The target is a SPOR domain-containing protein from Verrucomicrobiota.

Target sequence: MLVAGLLWFGWKFYNYARTQVKKGDEPARVDYNAPAPGKLPGMPAHLEAELDEARRQGPQEILAFLARHRMEIQDPRLAEIQLDYVVLVGPGNRKEAKRMLDVVGARITPDSPVYQRYQALRKTYE

Starting minibinder sequence: SPGVSVDELYKIADKYEDDKEGMKEALQEALGISKEEIDEIDKNLSSSNPKNLVYVIIYKKYY

Predicted starting complex, target first:
């Protein structure tokens, strides 16, 4: 029963994602530039290893990564990475955390998958 | 605020990739920022990609 339920949910999610792709006429581009499993859409999976290295090197390296790949990284994944940056810089640099929260807040709406996280961080660094 | 386009900064990054001191001079001239500010940013970066200096400046000045 649980295995059948997981397969049914997987099939349903696959069909939903496929129908949404039709809007942009991007079924081939989505397949080629699909996000990594379990990640929000907006960044191709092949960039994940480079992002992981940037995180290990420090928050400035995350900014460099985002600028370097600006044409390939879109919301909601972009906002998620920018909020990860806020978490890293916030304890040592409240002004920079607020600046990046302003950048994120200018683009997202209450229906964003990162909106609750954004609000929590906004309260932390208000 | 800056009078230089983001595209011009990306061109500086490409042009001076192998000339870090020339890159810093070009950034000072283009943006009117001090060498001290540029050096502070550069100090906190790894040396793996010299263009990262320009990329961080783009994110701090244009985003």
């Amino acid at each position: 029963m649980l295995v059948a339920g997981l397969l049914w949910f997987g099939w349903k999610f696959y069909n939903y994602a496929r129908t949404q792709v039709k809007k942009g006429d991007e079924p081939a581009r989505v397949d080629y530039n699909a996000p990594a499993p379990g990640k929000l859409p907006g960044m191709p999976a092949h960039l994940e290893a480079e992002l992981d290295e940037a995180r290990r090197q420090g928050p400035q390296e995350i900014l460099a990564f985002l600028a370097r790949h600006r044409m390939e990284i879109q919301d909601p994944r972009l906002a998620e990475i920018q909020l990860d940056y806020v978490v890293l810089v916030g304890p040592g640099n409240r002004k920079e955390a607020k600046r990046m929260l302003d950048v994120v807040g200018a683009r997202i709406t209450p229906d964003s998958p990162v909106y609750q996280r954004y609000q929590a961080l906004r309260k932390t660094y208000e | 605020s800056p009078g230089v386009s983001v595209d011009e900064l990306y061109k500086i990054a490409d042009k001076y990739e192998d000339d870090k001191e020339g890159m810093k001079e070009a950034l000072q001239e283009a943006l009117g920022i001090s060498k001290e500010e540029i050096d502070e940013i550069d100090k906190n970066l790894s040396s793996s990609n010299p263009k990262n200096l320009v990329y961080v400046i783009i994110y701090k000045k244009y985003y």

All structures and binding effects below are model predictions, so don't read them as experimental findings.

## Step 1: Y10Q/L45Y

The binder's Tyr10, in helix 1, packs against target Ala67 and Arg70, hydrogen bonding to Arg70 and the Ala67 backbone. Its loop residue Leu45 rests on target Gln60. All told, the Y10Q/L45Y variant is predicted to bind far more weakly. No reliable binding arrangement emerges, and the starting design remains the template. Losing the ring at position 10 or crowding position 45 could each be responsible.

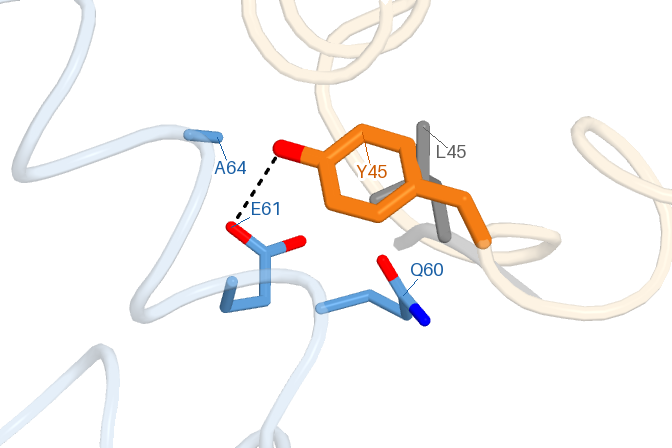
L45Y beside target Gln60, Glu61 and Ala64, with the old side chain gray, the new one orange and target residues blue. These views use one predicted model apiece and draw its polar contacts as dashes; the discussion ignores those that don't recur across predictions.

## Step 2: Y55A

Tyr55, in binder helix 4, lies across target Ala64, Ala67 and Arg68. If Y55A is applied, binding is expected to drop sharply. The binder can no longer be placed with confidence. Small alanines leave room for a ring to lie against the target helix, and a methyl group probably cannot cover that surface.

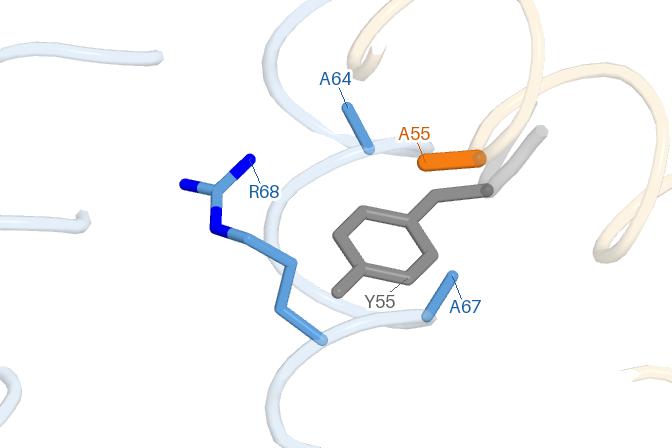
Y55A with target Ala64, Ala67 and Arg68.

## Step 3: L45F/Y59H

Binder Leu45 contacts target Gln60. Tyr59, in binder helix 4, sits among target Leu63, Leu66, Ala67 and Met100, and hydrogen bonds to Gln82 and, through its own backbone, Arg99. For L45F/Y59H, the computed verdict is a large regression from the template. The complex is too uncertain to interpret. The smaller, more polar histidine plausibly suits that hydrophobic patch poorly, though Phe45 may contribute.

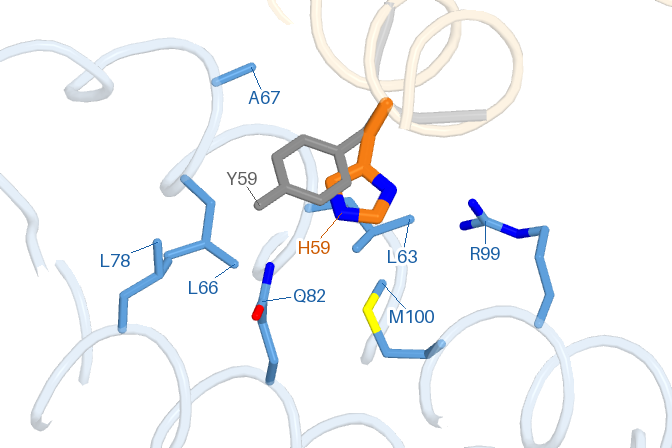
Y59H laid onto the template's pose, with target Leu63, Leu66, Ala67, Gln82 and Met100 among its neighbors.

## Step 4: V56S

Val56, in binder helix 4, packs against target Gln60 and Ala64. With V56S applied, predicted binding is reduced. Ser56 only grazes target Gln60, Leu63 and Ala64, and binder Ser46 loses a hydrogen bond to target Glu61. In this template, serine seems to give up packing without gaining a polar partner.

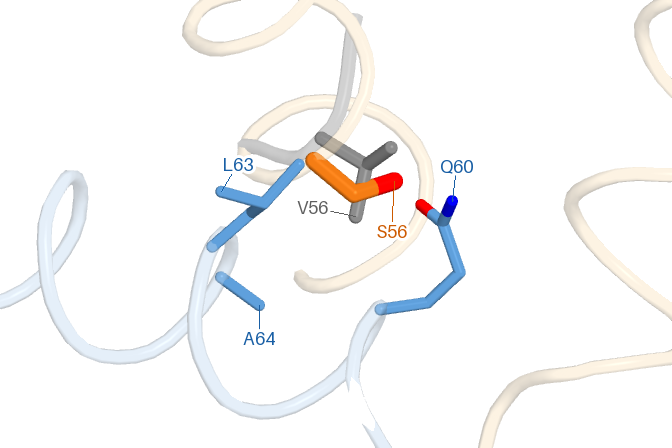
V56S with target Gln60, Leu63 and Ala64.

## Step 5: S48K

The binder's loop residue Ser48 has no consistent contact with the target. All told, the S48K variant is modelled to bind about as well as the template, and is not kept. Lysine finds no lasting partner either, which likely explains why the added charge matters so little.

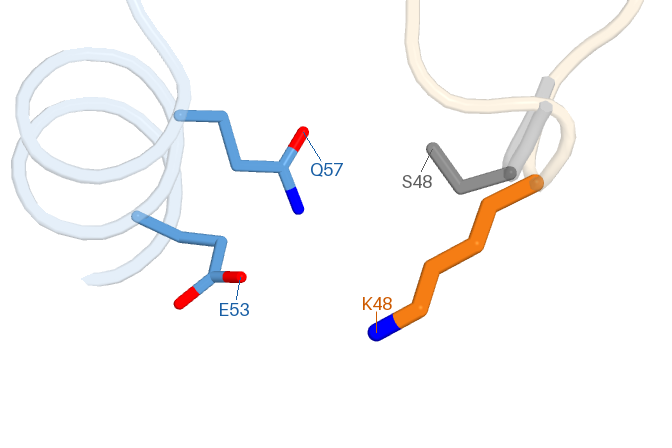
S48K with target Glu53 and Gln57.

## Step 6: S46D

Ser46, in the same binder loop, hydrogen bonds to target Gln57 and Glu61, and its backbone also bonds to Glu61. If S46D is applied, computed binding goes down. Asp46 holds no stable contact, although binder Ser47 picks up a hydrogen bond to Glu61. Repulsion between the aspartate and that glutamate is a reasonable explanation.

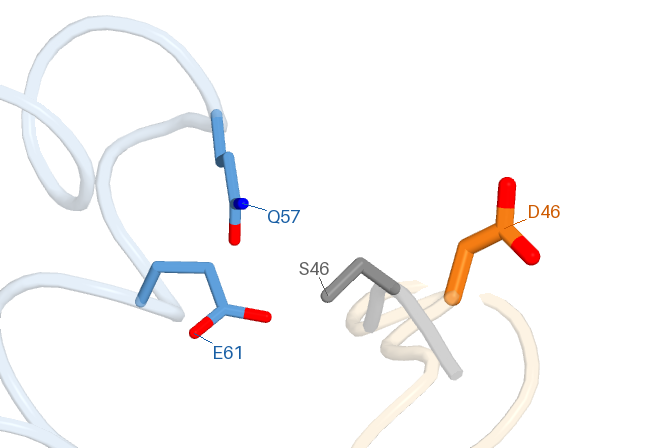
S46D with target Gln57 and Glu61.

## Step 7: Y59V

Binder Tyr59 covers the target's Leu63, Leu66, Ala67 and Met100 while bonding to Gln82. Y59V comes out as a large predicted regression from the template, with no convincing docked structure. Valine is hydrophobic but short, so the position probably needs the ring's reach, its hydroxyl, or both.

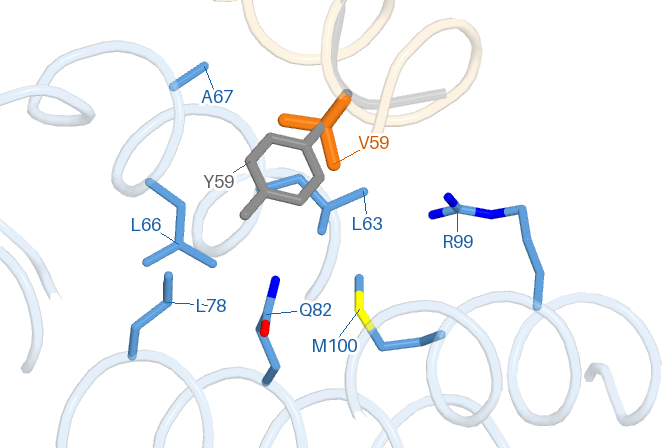
Y59V with target Leu63, Leu66, Ala67, Leu78, Gln82, Arg99 and Met100.

## Step 8: I41Y/K60F

Ile41, in binder helix 3, makes no regular target contact, while Lys60 in helix 4 forms a salt bridge with target Glu96. With I41Y/K60F applied, predicted binding is enhanced, and this becomes the template.

Phe60 packs against target Leu63, Glu96 and Arg99, and Tyr41 brushes target Gln60. Charged side chains have nonpolar stems, so a ring lying on those and a leucine may be worth more than a salt bridge that competes with water. Neither mutation is tested alone, so the gain belongs to the pair.

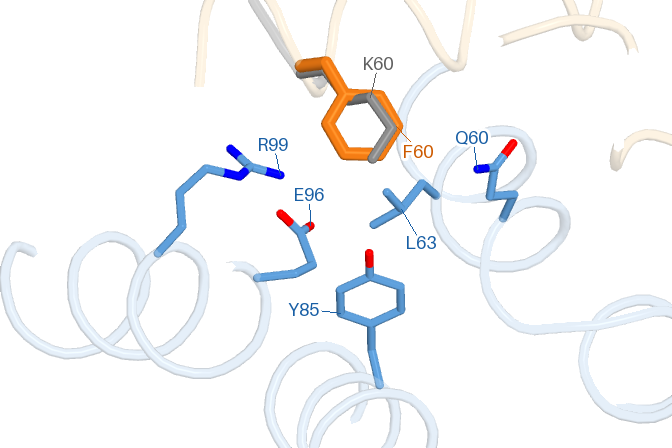
K60F with target Gln60, Leu63, Tyr85, Glu96 and Arg99.

## Step 9: S46T

Binder Ser46 still hydrogen bonds to target Gln57 and Glu61. All told, the S46T variant is predicted to bind much the same, so serine stays. Thr46 bonds to the Gln57 backbone and keeps its own backbone bond to Glu61, while binder Phe60 gains contact with target Gln60. Another small, neutral hydroxyl residue apparently serves about equally well.

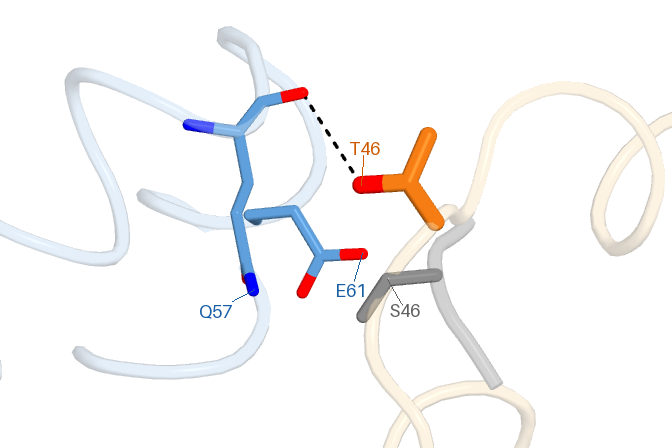
S46T with target Gln57 and Glu61.

## Step 10: S48K

Binder Ser48 lacks a steady partner in this template too. If S48K is applied, binding is expected to stay flat, and the template is unchanged. Lys48 skims target Glu53 and Gln57 without forming a salt bridge, suggesting that merely being near an opposite charge is not enough.

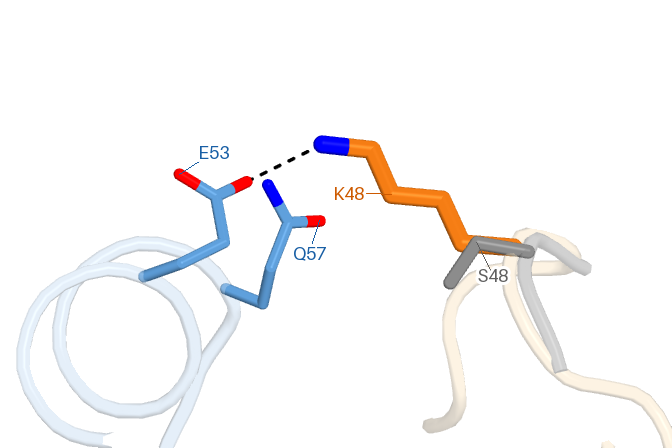
S48K beside target Glu53 and Gln57.

## Step 11: N44G/S46D

Asn44, in binder helix 3, lightly touches target Gln60, and binder Ser46 bonds to target Gln57 and Glu61. The modelled result for N44G/S46D is a regression from the template. Gly44 remains marginal, while Asp46 packs against and bonds to Gln57 and retains the backbone bond to Glu61. The side-chain bond to Glu61 is gone, likely because a charged aspartate cannot donate one. Glycine may also loosen the helix.

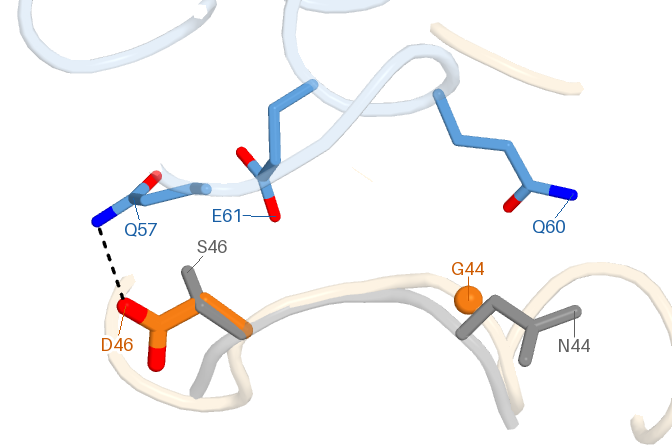
N44G/S46D with target Gln57, Gln60 and Glu61.

## Step 12: V6I

Val6, in binder helix 1, has no persistent target contact. With V6I applied, computed binding is enhanced, and the mutation joins the template. Ile6 only just reaches target Arg70, so the contacts don't really explain the gain. Better packing within the binder is one possibility.

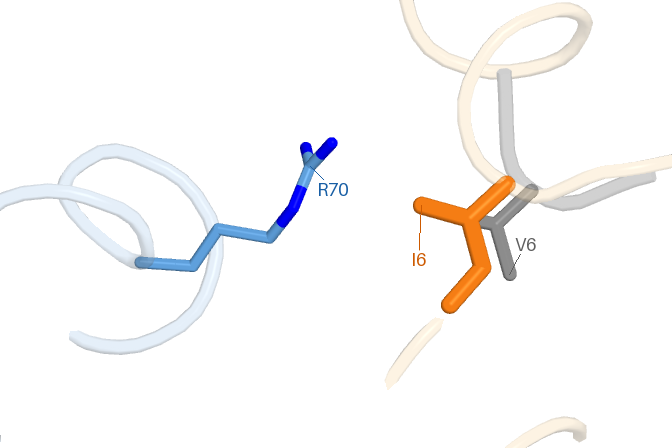
V6I with target Arg70.

## Step 13: I6T/L45A

Binder Ile6 grazes target Arg70, and binder Leu45 leans on target Gln60. All told, the I6T/L45A variant is predicted to bind far more weakly. It yields no trustworthy complex. Both mutations remove hydrophobic bulk, which could undermine the interface or the fold, and their effects can't be separated.

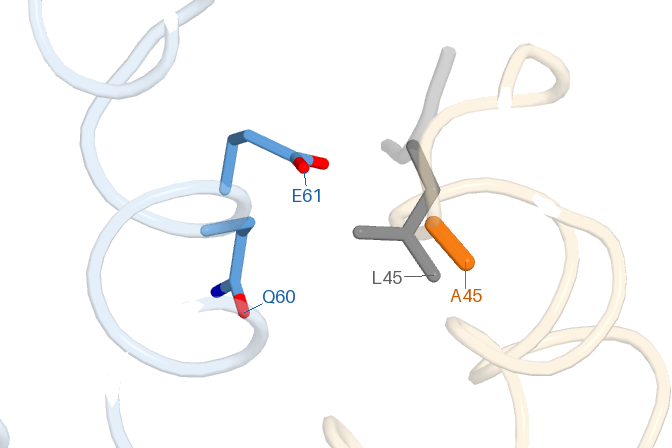
L45A with target Gln60 and Glu61.

## Step 14: V56S

Binder Val56 now packs against target Gln60 and Leu63. If V56S is applied here, predicted binding goes up, and the variant becomes the template. Ser56 both packs against and hydrogen bonds to target Gln60, and binder Tyr41 gains a backbone hydrogen bond to the same glutamine.

This mutation is unfavorable in step 4, before I41Y/K60F and V6I are present. Those changes may alter how the binder sits around the glutamine, giving the hydroxyl a partner that repays the loss of valine's bulk.

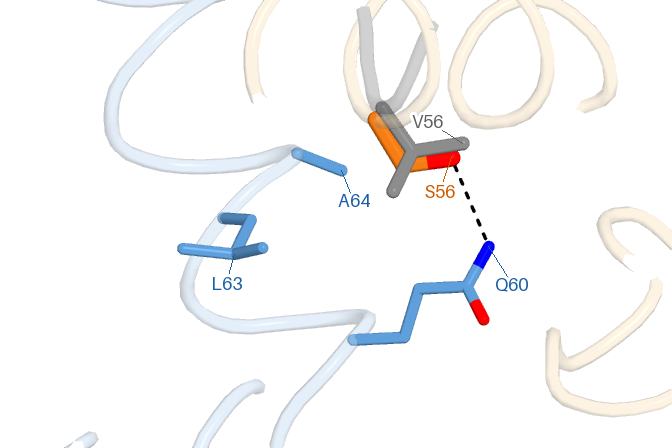
V56S beside target Gln60, Leu63 and Ala64.

## Step 15: S46G

Ser46 ties the binder's loop to target Gln57 and Glu61. S46G registers as a large computed regression from the template, with no dependable binding mode. Glycine removes the hydroxyl and adds flexibility, so the loop probably loses both its side-chain bonds and some of its shape.

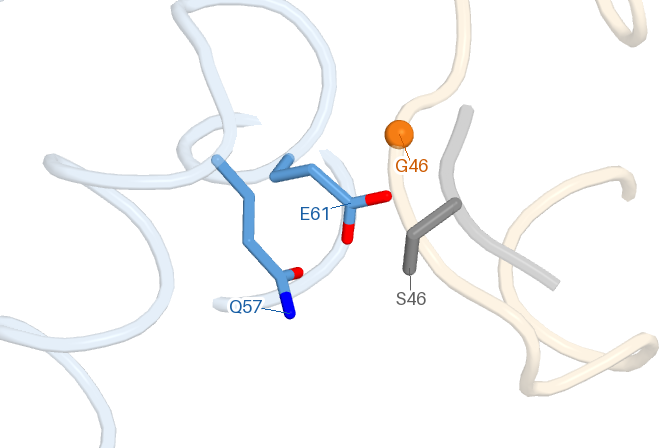
S46G laid onto the template's pose, with target Gln57 and Glu61.

## Step 16: Y10V/N44S

Binder Tyr10 packs against and bonds to target Ala67 and Arg70, while binder Asn44 brushes target Gln60. With Y10V/N44S applied, modelled binding is reduced. Val10 hardly reaches Arg70, though Ser44 now packs against Gln60.

The binder's loop also changes partners: Ser46 trades its side-chain bonds with target Gln57 and Glu61 for one to the Gln57 backbone, and the backbone of binder Ser47 bonds to Glu61. Either the missing ring or this rearrangement could account for the loss.

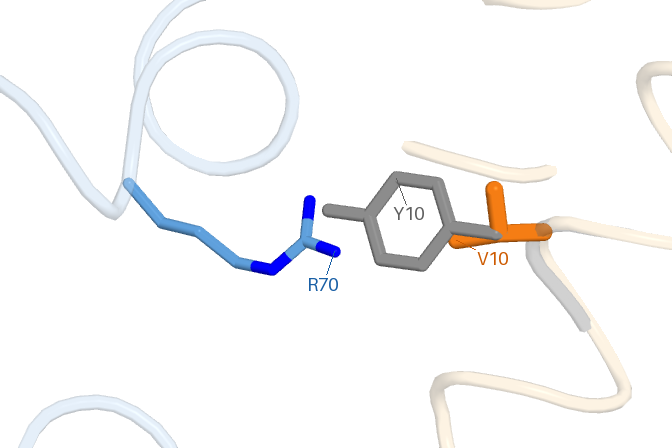
Y10V with target Arg70, the old binder laid onto the new pose.

## Step 17: Y10W

Binder Tyr10 combines ring packing with hydrogen bonds to target Arg70 and the Ala67 backbone. All told, the Y10W variant is expected to bind far more weakly. Its placement on the target is unresolved. An aromatic ring alone seems insufficient, since tryptophan is bulkier and cannot reproduce the geometry of tyrosine's hydroxyl.

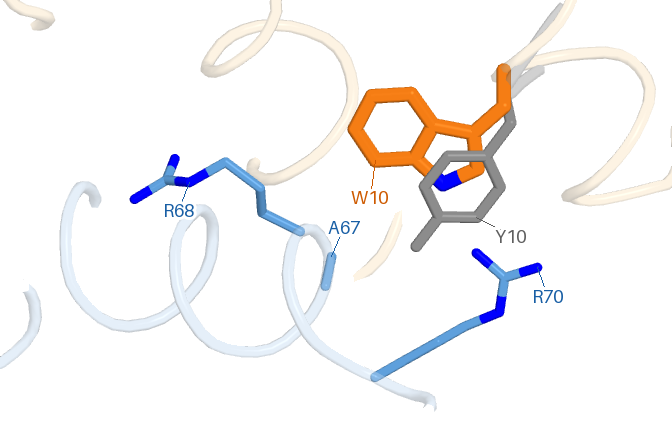
Y10W laid onto the template's pose, with target Ala67, Arg68 and Arg70.

## Step 18: L45S/S56D

Binder Leu45 now rests on target Gln60 and Glu61, and binder Ser56 bonds to that Gln60. If L45S/S56D is applied, predicted binding falls steeply, leaving no reliable contacts to inspect. Serine likely sacrifices the leucine's packing, and aspartate may bury an unpaired charge, but neither effect is isolated.

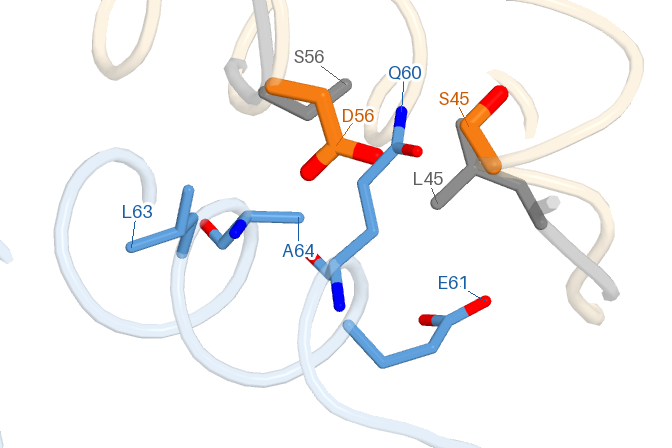
L45S/S56D laid onto the template's pose, with target Gln60, Glu61, Leu63 and Ala64.

## Step 19: S46D

Binder Ser46 retains its hydrogen bonds to target Gln57 and Glu61. For S46D, the prediction is a large regression from the template, and no well-defined complex results. The direction matches steps 6 and 11, again suggesting that a carboxylate is a poor neighbor for Glu61.

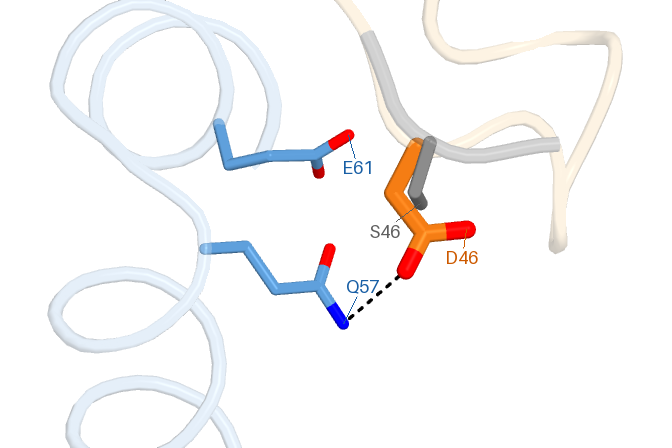
S46D beside target Gln57 and Glu61.

## What this target wants

The best design is the template from step 14. It carries V6I/I41Y/V56S/K60F and is predicted to bind far better than the start, with a confidently modelled interface.

Final sequence: SPGVSIDELYKIADKYEDDKEGMKEALQEALGISKEEIDEYDKNLSSSNPKNLVYSIIYFKYY

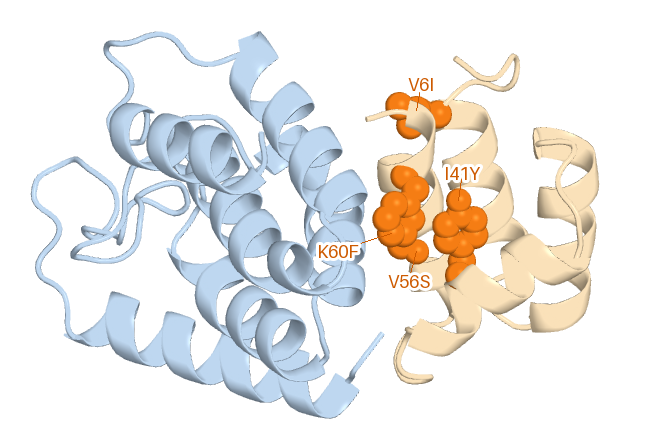
The final complex, with the target pale blue, the binder pale orange and side chains that differ from the start as orange spheres.

The predictions favor tyrosines at binder positions 10, 55 and 59. Tyr59 covers the hydrophobic patch around target Leu63, Leu66 and Met100, Tyr55 lies over target Ala64 and Ala67, and Tyr10 engages target Ala67 and Arg70. Binder Asp7 forms a salt bridge with target Arg70, and binder Asn52 bonds to target Glu61 and Arg68, though neither is varied.

Around target Gln57, Gln60 and Glu61, the predictions favor a binder with leucine at 45, serine or threonine at 46, and Tyr41 together with Phe60. Isoleucine is preferred to valine at 6, and serine beats valine at 56 only in the template carrying the other retained mutations. Position 48 takes serine or lysine about equally well.

The changes to avoid, on these predictions, are shrinking the key tyrosines, putting tryptophan at 10, and placing aspartate or glycine at 46. Every replacement of Leu45 also fares poorly, although always alongside another mutation.